An exposed protein surface that mixes aromatic rings with charged side chains poses a chemical problem. A binder has to cover the rings without leaving charges stranded away from water, and has to replace the hydrogen bonds that departing water once made. The site studied here, formed mostly by strands and loops of a DUF4160 domain-containing protein from a Flavobacteriales bacterium, was such a surface. The binder was an antibody Fv.

Target sequence: MAPKAIKPDVEGYAFYFWSEEGAEPPHVHVNKGDGHAKWWLLPEPVEVYSYGFKKQERKRIYELINTHHGTIIKAWNSHFKRQ

Starting design: VH: DVQLQESGPSLVKPSQTLSLTCSVTGDTINSGLWSWIRKFPGNRLEYMGYVAYNGLLVYNPSLKSRISITRDTSKNQYYLDLNSVTTEDTATYYCANLKEFYWGQGTLVTVSA VL: DIVLTQSPATLSVTPGNSVSLSCRASQSVEKVLHWYQQKSHESPRLLIKYASDLESGIPSRFRGRGRGTRFRLSINSVETEDFGMYFCQQGFSLPYTFGGGTKLEIK

Predicted structure:
Amino acid sequence: MAPKAIKPDVEGYAFYFWSEEGAEPPHVHVNKGDGHAKWWLLPEPVEVYSYGFKKQERKRIYELINTHHGTIIKAWNSHFKRQ
Amino acid sequence: DVQLQESGPSLVKPSQTLSLTCSVTGDTINSGLWSWIRKFPGNRLEYMGYVAYNGLLVYNPSLKSRISITRDTSKNQYYLDLNSVTTEDTATYYCANLKEFYWGQGTLVTVSA
Amino acid sequence: DIVLTQSPATLSVTPGNSVSLSCRASQSVEKVLHWYQQKSHESPRLLIKYASDLESGIPSRFRGRGRGTRFRLSINSVETEDFGMYFCQQGFSLPYTFGGGTKLEIK
């Protein structure tokens, strides 16, 4: 089960963390329908991959990640810093 | 069109440092993720690491103490240094952007006394 | 590291017949699994991205499917230019990894 970075989902987009550990920098996964993306968060959001999202959806995801940036980072630190 | 081109020596002696350059045209290395990949004899491919537009470096742990990836954004180039090579480092080396799926043509580097 | 296991290691086929190549991941990579063709002395050529999306310029006889840990690449009616090595690659998590390859050769 993957913990949510933003609750509730925003405009149908689920923002969540994958439970895998590693050297990967702080990041968030995004899902809506068949669309999936991964974004690194620091120092500013960077799209790592995107599948199943149209160009305008990718732009909207970027805007949402920026709007909720502090919330996502707090959730990341709360989830992963305990480990 | 985006093109990646590897350059550097084709022969390196054991214990020396293998140094390669990737020259990028048609896109800027100020954005994106820029990688080094190698193919061994026998066709095994290994992801070596990357440098991101913001300077973030991630290396394959198997190479951690020997690898260095750097960049020069003014020349639109990024670089691979692999220290303390042995004959097991003989491979074809590729630069690549695996987000956009750009690959260089590859350069064979032989490590031999 | 996510291990990608390709099978078979070698596949011999008469042109005109169809084949299917397998790639299995040691853990889920969702659909972030890409297929490449590589001929001798050439760089890898992207065929399929994200498990099933055919790259522009690749013949429609190539088809990919899968999600999670099990993926297949199909080639309907193999042509002589299709012989060579085929690799899968996961881009789901770092470090990115490649399968050991399948050699497609003439029977």

All structures and binding effects were computed from modelled interfaces, and none was measured. Binder residues are marked HC (heavy chain) or LC (light chain) and numbered sequentially along each chain; residues without a chain label belong to the target.

At the start, the light chain lay against the target's Trp18, Glu24, His29, His36, Lys38, Tyr49 and Tyr51, while the heavy chain met Pro25, Trp40 and Val48. Each candidate was built from the best design so far, the current lead, and compared with it.

Changing HC tyrosine 50 to arginine, in CDR-H2, gave a poorer predicted binder. The tyrosine had only grazed Trp40, whereas the arginine packed against it. Arginine can stack well on an indole ring, but here the cost of taking its charge out of water may have outweighed that contact. The starting design remained the current lead.

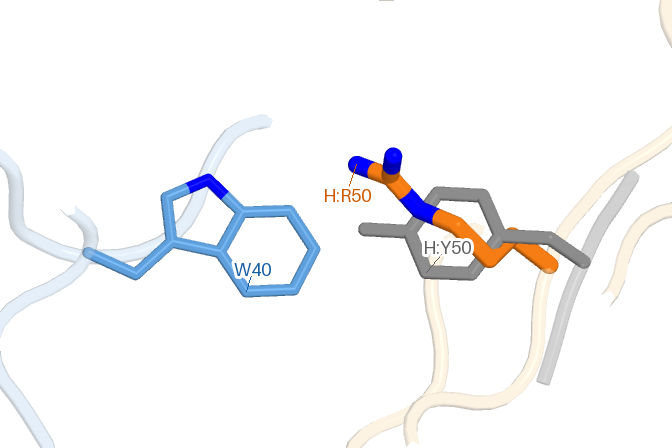
HC tyrosine 50 to arginine beside Trp40, with the old side chain in gray, the new one in orange and the target's residues in blue. Dashes in these pictures mark polar contacts in a single prediction; the text counts only contacts that most of the models share.

The edit of HC lysine 99 to tryptophan, in CDR-H3, was computed to be strongly unfavorable. The lysine had rested on Val48, and with tryptophan the complex could not be placed reliably. A rigid double ring may not have fitted where a slender, flexible chain did. The edit was dropped.

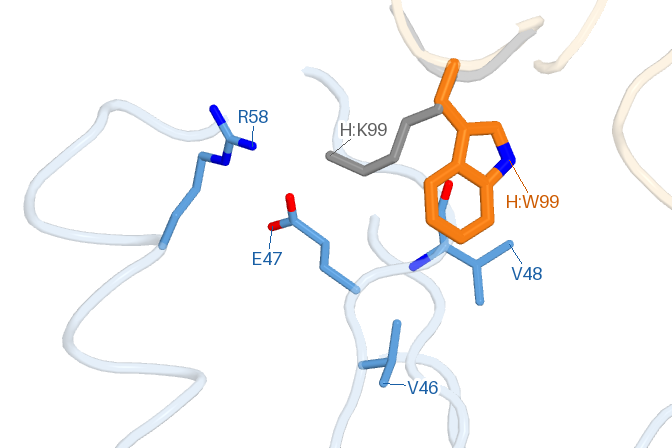
HC lysine 99 to tryptophan, laid onto the earlier design's pose, with Val46, Glu47, Val48 and Arg58.

With LC leucine 94 changed to glutamine, in CDR-L3, the candidate was a better predicted binder and became the current lead. Leucine had packed on Glu24. Glutamine kept that contact, reached Trp40 and formed a hydrogen bond to Glu24 through its own backbone. Elsewhere, HC Asn54 met Pro43 and HC Val58 met Pro25 and Trp40, while LC Arg67 lost its hydrogen bond to His36. Since the new bond did not use the side-chain amide, the gain may have come from a better seating of the loop.

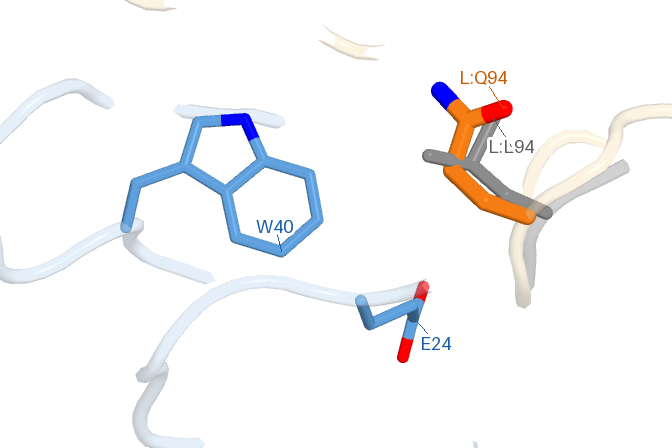
LC leucine 94 to glutamine, with Glu24 and Trp40.

Replacing LC glutamate 30 with isoleucine, in CDR-L1, was computed to be favorable, and the edit was carried forward. In the current lead, the glutamate had hydrogen-bonded to Tyr51. Isoleucine instead packed on Trp18, His36 and Tyr51, although heavy-chain contacts with Pro25 and Pro43 were lost. A nonpolar side chain probably suited these rings better than a carboxylate, which is costly to strip of water.

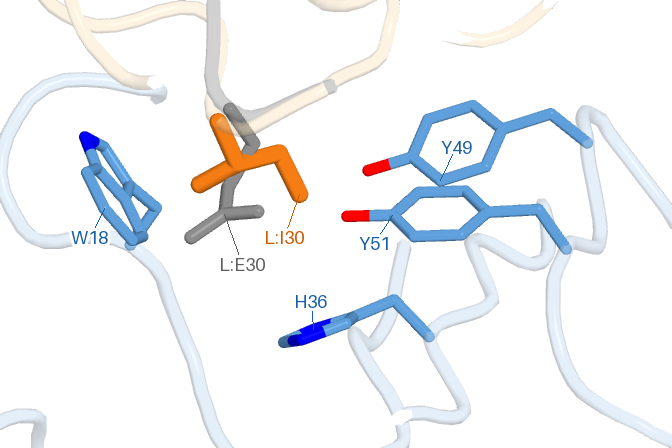
LC glutamate 30 to isoleucine, with Trp18, His36, Tyr49 and Tyr51.

LC tyrosine 50 to arginine, in CDR-L2, produced a far poorer predicted binder and was discarded. The tyrosine had lain against both Tyr49 and Tyr51, and the arginine candidate had no dependable binding arrangement. This suggested that packing among the three rings helped to anchor the light chain.

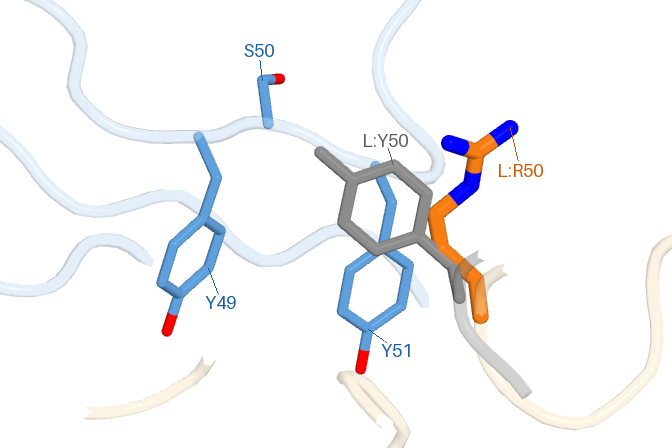
LC tyrosine 50 to arginine, with Tyr49, Ser50 and Tyr51.

The edit of HC tyrosine 53 to serine, in CDR-H2, yielded a better predicted binder, which took over as the current lead. Tyrosine had packed on Val46, which serine scarcely reached. Next door, however, HC Asn54 gained hydrogen bonds to the backbone of Leu42 and Glu44 and packed on Pro43. Removing the large ring plausibly let the two loops settle together. That apparently outweighed the loss of a hydrogen bond from HC Lys99 to the Glu47 backbone and of the contact between LC Ile30 and Trp18.

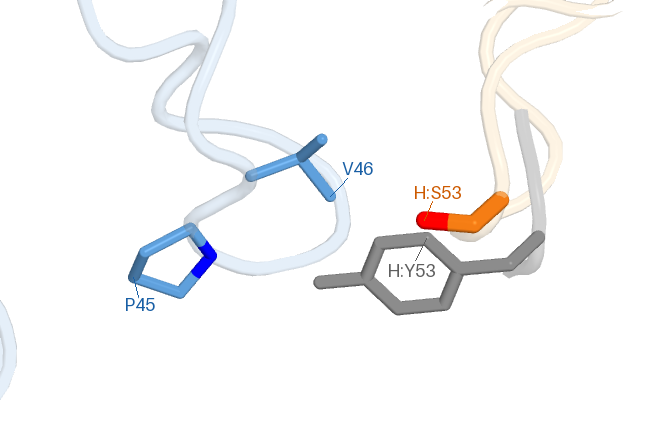
HC tyrosine 53 to serine, with Pro45 and Val46.

When LC lysine 31 was changed to serine, in CDR-L1, predicted binding stayed about level. Both residues packed on Tyr51, but the backbone hydrogen bond from this position to Tyr51 disappeared, as did the contacts of HC Lys99 with Val48 and LC Ile30 with Tyr49. The long, charged side chain seemed dispensable, though the current lead kept it.

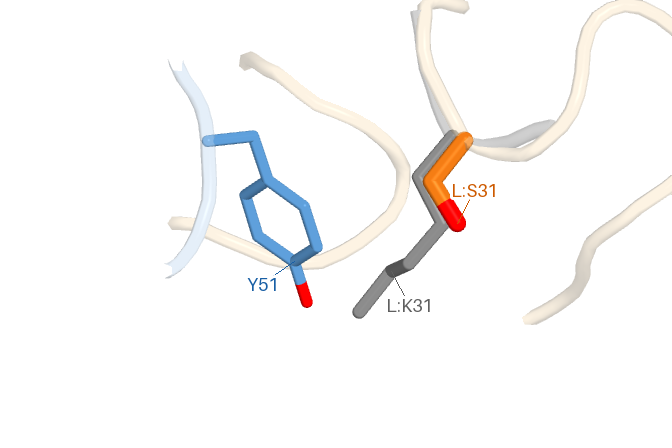
LC lysine 31 to serine, with Tyr51.

HC serine 53 to threonine was computed to be neutral and was not adopted. Like serine, threonine only brushed Val46, so its extra methyl group apparently found little to cover.

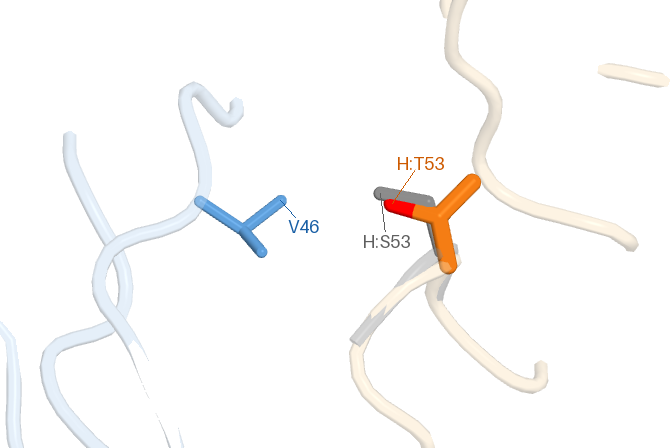
HC serine 53 to threonine, with Val46.

Exchanging HC asparagine 54 for histidine, in CDR-H2, left predicted binding essentially unchanged, and asparagine stayed. Histidine still packed on Pro43 and Glu44, but gave up Val46 and both hydrogen bonds to the target's backbone. HC Ser53 moved onto Val46, while HC Tyr50 left Trp40 and HC Leu56 left Pro25. The contacts did not explain why these losses cost so little, and the result cautioned against crediting the earlier gain from HC Ser53 to those hydrogen bonds alone.

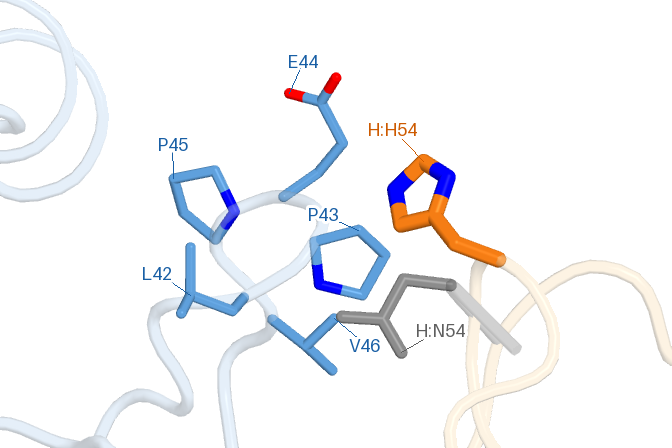
HC asparagine 54 to histidine, with the target's loop from Leu42 to Val46.

The candidate carrying LC serine 93 to asparagine, in CDR-L3, was neither a better nor a poorer predicted binder. Serine had made glancing contact with Glu21, Glu24 and Lys38, and asparagine grazed only the last two. Its amide found no steady partner, and the current lead stood.

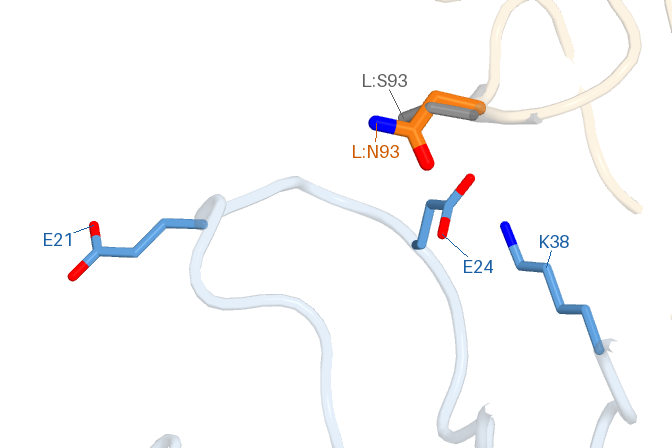
LC serine 93 to asparagine, with Glu21, Glu24 and Lys38.

LC valine 32 to tyrosine, in CDR-L1, was computed to be highly unfavorable and was set aside. Valine had packed on Tyr49 and Tyr51. Tyrosine kept both, added packing on His36, and hydrogen-bonded to that residue's side chain and backbone; the LC Phe92 backbone also gained a bond to Tyr49. However, LC Ile30 lost His36 and Tyr49, and HC Asn54 lost its packing on Glu44. The large ring may have crowded out its neighbor, though the contacts alone did not account for so large a drop.

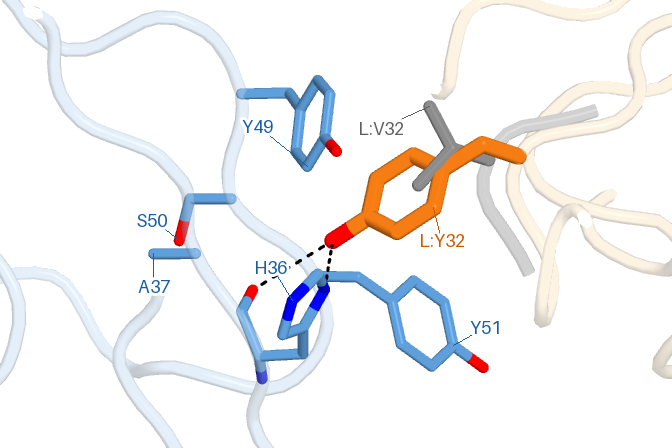
LC valine 32 to tyrosine, with His36, Ala37, Tyr49, Ser50 and Tyr51.

Trimming LC serine 93 to alanine had no clear effect on predicted binding, so serine was retained. Alanine lightly touched Glu24 and Lys38 and no longer reached Glu21. The serine hydroxyl evidently contributed little.

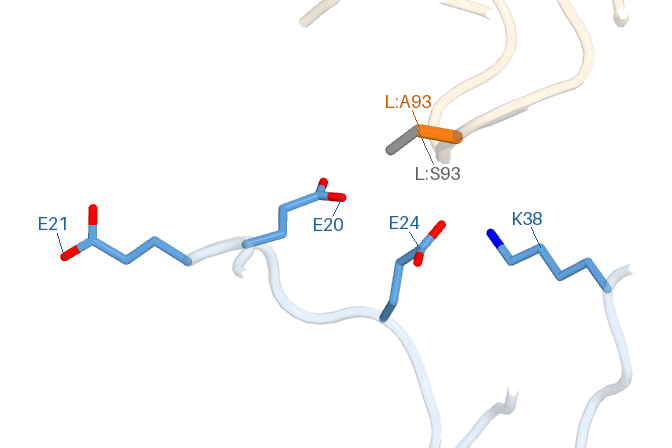
LC serine 93 to alanine, with Glu20, Glu21, Glu24 and Lys38.

With LC glutamine 94 changed to isoleucine, the candidate was a comparable predicted binder and did not displace the current lead. Isoleucine reproduced both the backbone hydrogen bond to Glu24 and the packing on Glu24 and Trp40. Polarity was therefore unlikely to explain glutamine's advantage over leucine, and a shape that allowed these contacts was the more plausible requirement.

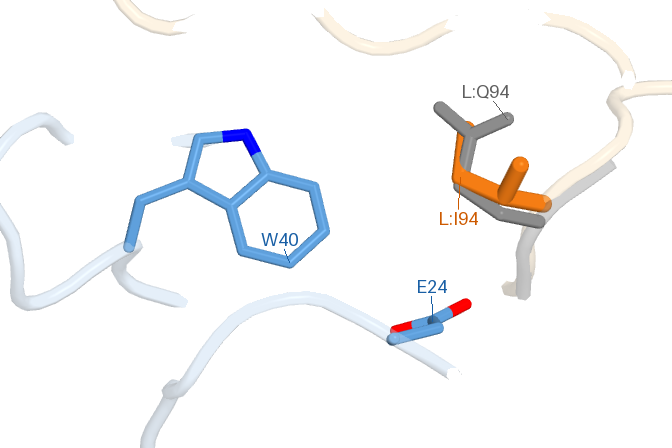
LC glutamine 94 to isoleucine, with Glu24 and Trp40.

LC serine 93 to lysine made no appreciable difference to predicted binding and was not kept. Despite the nearby glutamates, lysine formed no salt bridge and, like serine, merely skimmed Glu21, Glu24 and Lys38. The position probably remained too exposed to water for its charge to matter.

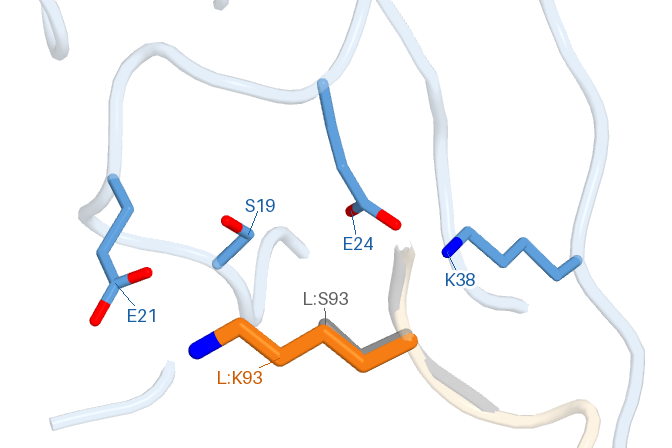
LC serine 93 to lysine, with Ser19, Glu21, Glu24 and Lys38.

Changing HC serine 53 to isoleucine was computed to be about neutral, leaving the current lead in place. Isoleucine turned serine's marginal contact with Val46 into proper packing, with no evident benefit. Because serine, threonine and isoleucine performed alike, the original problem was probably the bulk or shape of tyrosine's ring.

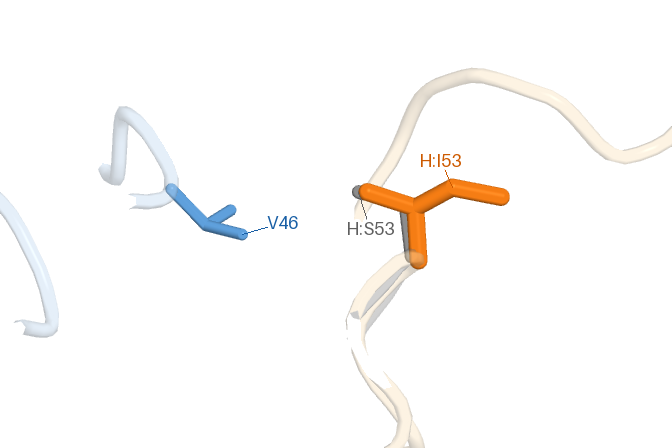
HC serine 53 to isoleucine, with Val46.

A much poorer predicted binder resulted from HC leucine 56 to lysine, in CDR-H2, and the edit was rejected. Leucine had packed on both Pro25 and Trp40. Lysine held only Pro25, and LC Ile30 also lost Tyr49. The likely cause was the replacement of a branched hydrocarbon covering the indole with a charged chain that preferred water.

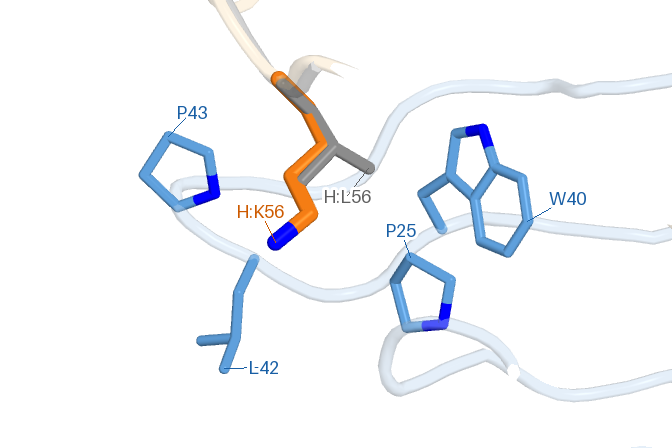
HC leucine 56 to lysine, with Pro25, Trp40, Leu42 and Pro43.

LC tyrosine 96 to isoleucine, in CDR-L3, left predicted binding much as it was and was not taken up. Tyrosine had only just reached Val48, and isoleucine made no persistent contact with the target, so there was apparently little to lose.

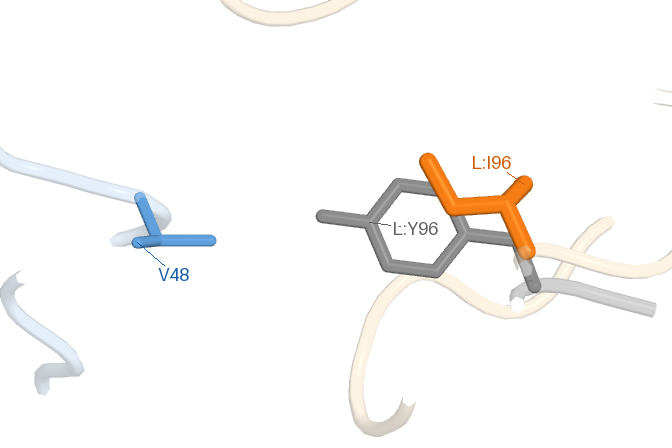
LC tyrosine 96 to isoleucine, with Val48.

The best design overall combined LC leucine 94 to glutamine, LC glutamate 30 to isoleucine and HC tyrosine 53 to serine. It was a far better predicted binder than the starting design, and its interface was modelled with confidence.

Final design: VH: DVQLQESGPSLVKPSQTLSLTCSVTGDTINSGLWSWIRKFPGNRLEYMGYVASNGLLVYNPSLKSRISITRDTSKNQYYLDLNSVTTEDTATYYCANLKEFYWGQGTLVTVSA VL: DIVLTQSPATLSVTPGNSVSLSCRASQSVIKVLHWYQQKSHESPRLLIKYASDLESGIPSRFRGRGRGTRFRLSINSVETEDFGMYFCQQGFSQPYTFGGGTKLEIK

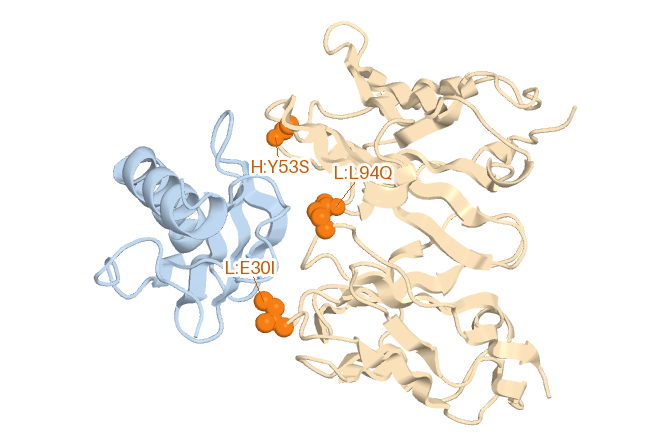
The whole final complex, with the target in pale blue, the binder in pale orange and the side chains that differ from the start as orange spheres.

Taken together, the predictions favored well-fitted, uncharged cover for the target's rings. Around His36, Tyr49 and Tyr51, that meant a nonpolar side chain at LC 30, a compact one at LC 32 and an aromatic one at LC 50. LC Phe92, never varied, covered Trp18, His29 and Tyr49. Around Trp40, the predictions favored HC Tyr50 and HC Leu56, with HC Val58 alongside and glutamine or isoleucine at LC 94, whose backbone bonded to Glu24.

Near the target's loop from Leu42 to Val46, a small or aliphatic residue was preferred at HC 53, and either asparagine or histidine served at HC 54. Lysine was preferred to tryptophan at HC 99, where in the final model it packed on Val48 and formed a salt bridge with Glu47, despite the like charge of Arg58 nearby. LC 31, 93 and 96 tolerated the edits tried without any predicted gain. The predictions argued against charged side chains on the aromatic patches, at HC 50, HC 56, LC 30 and LC 50, and against large rings at HC 53, HC 99 and LC 32, even when a ring added contacts of its own.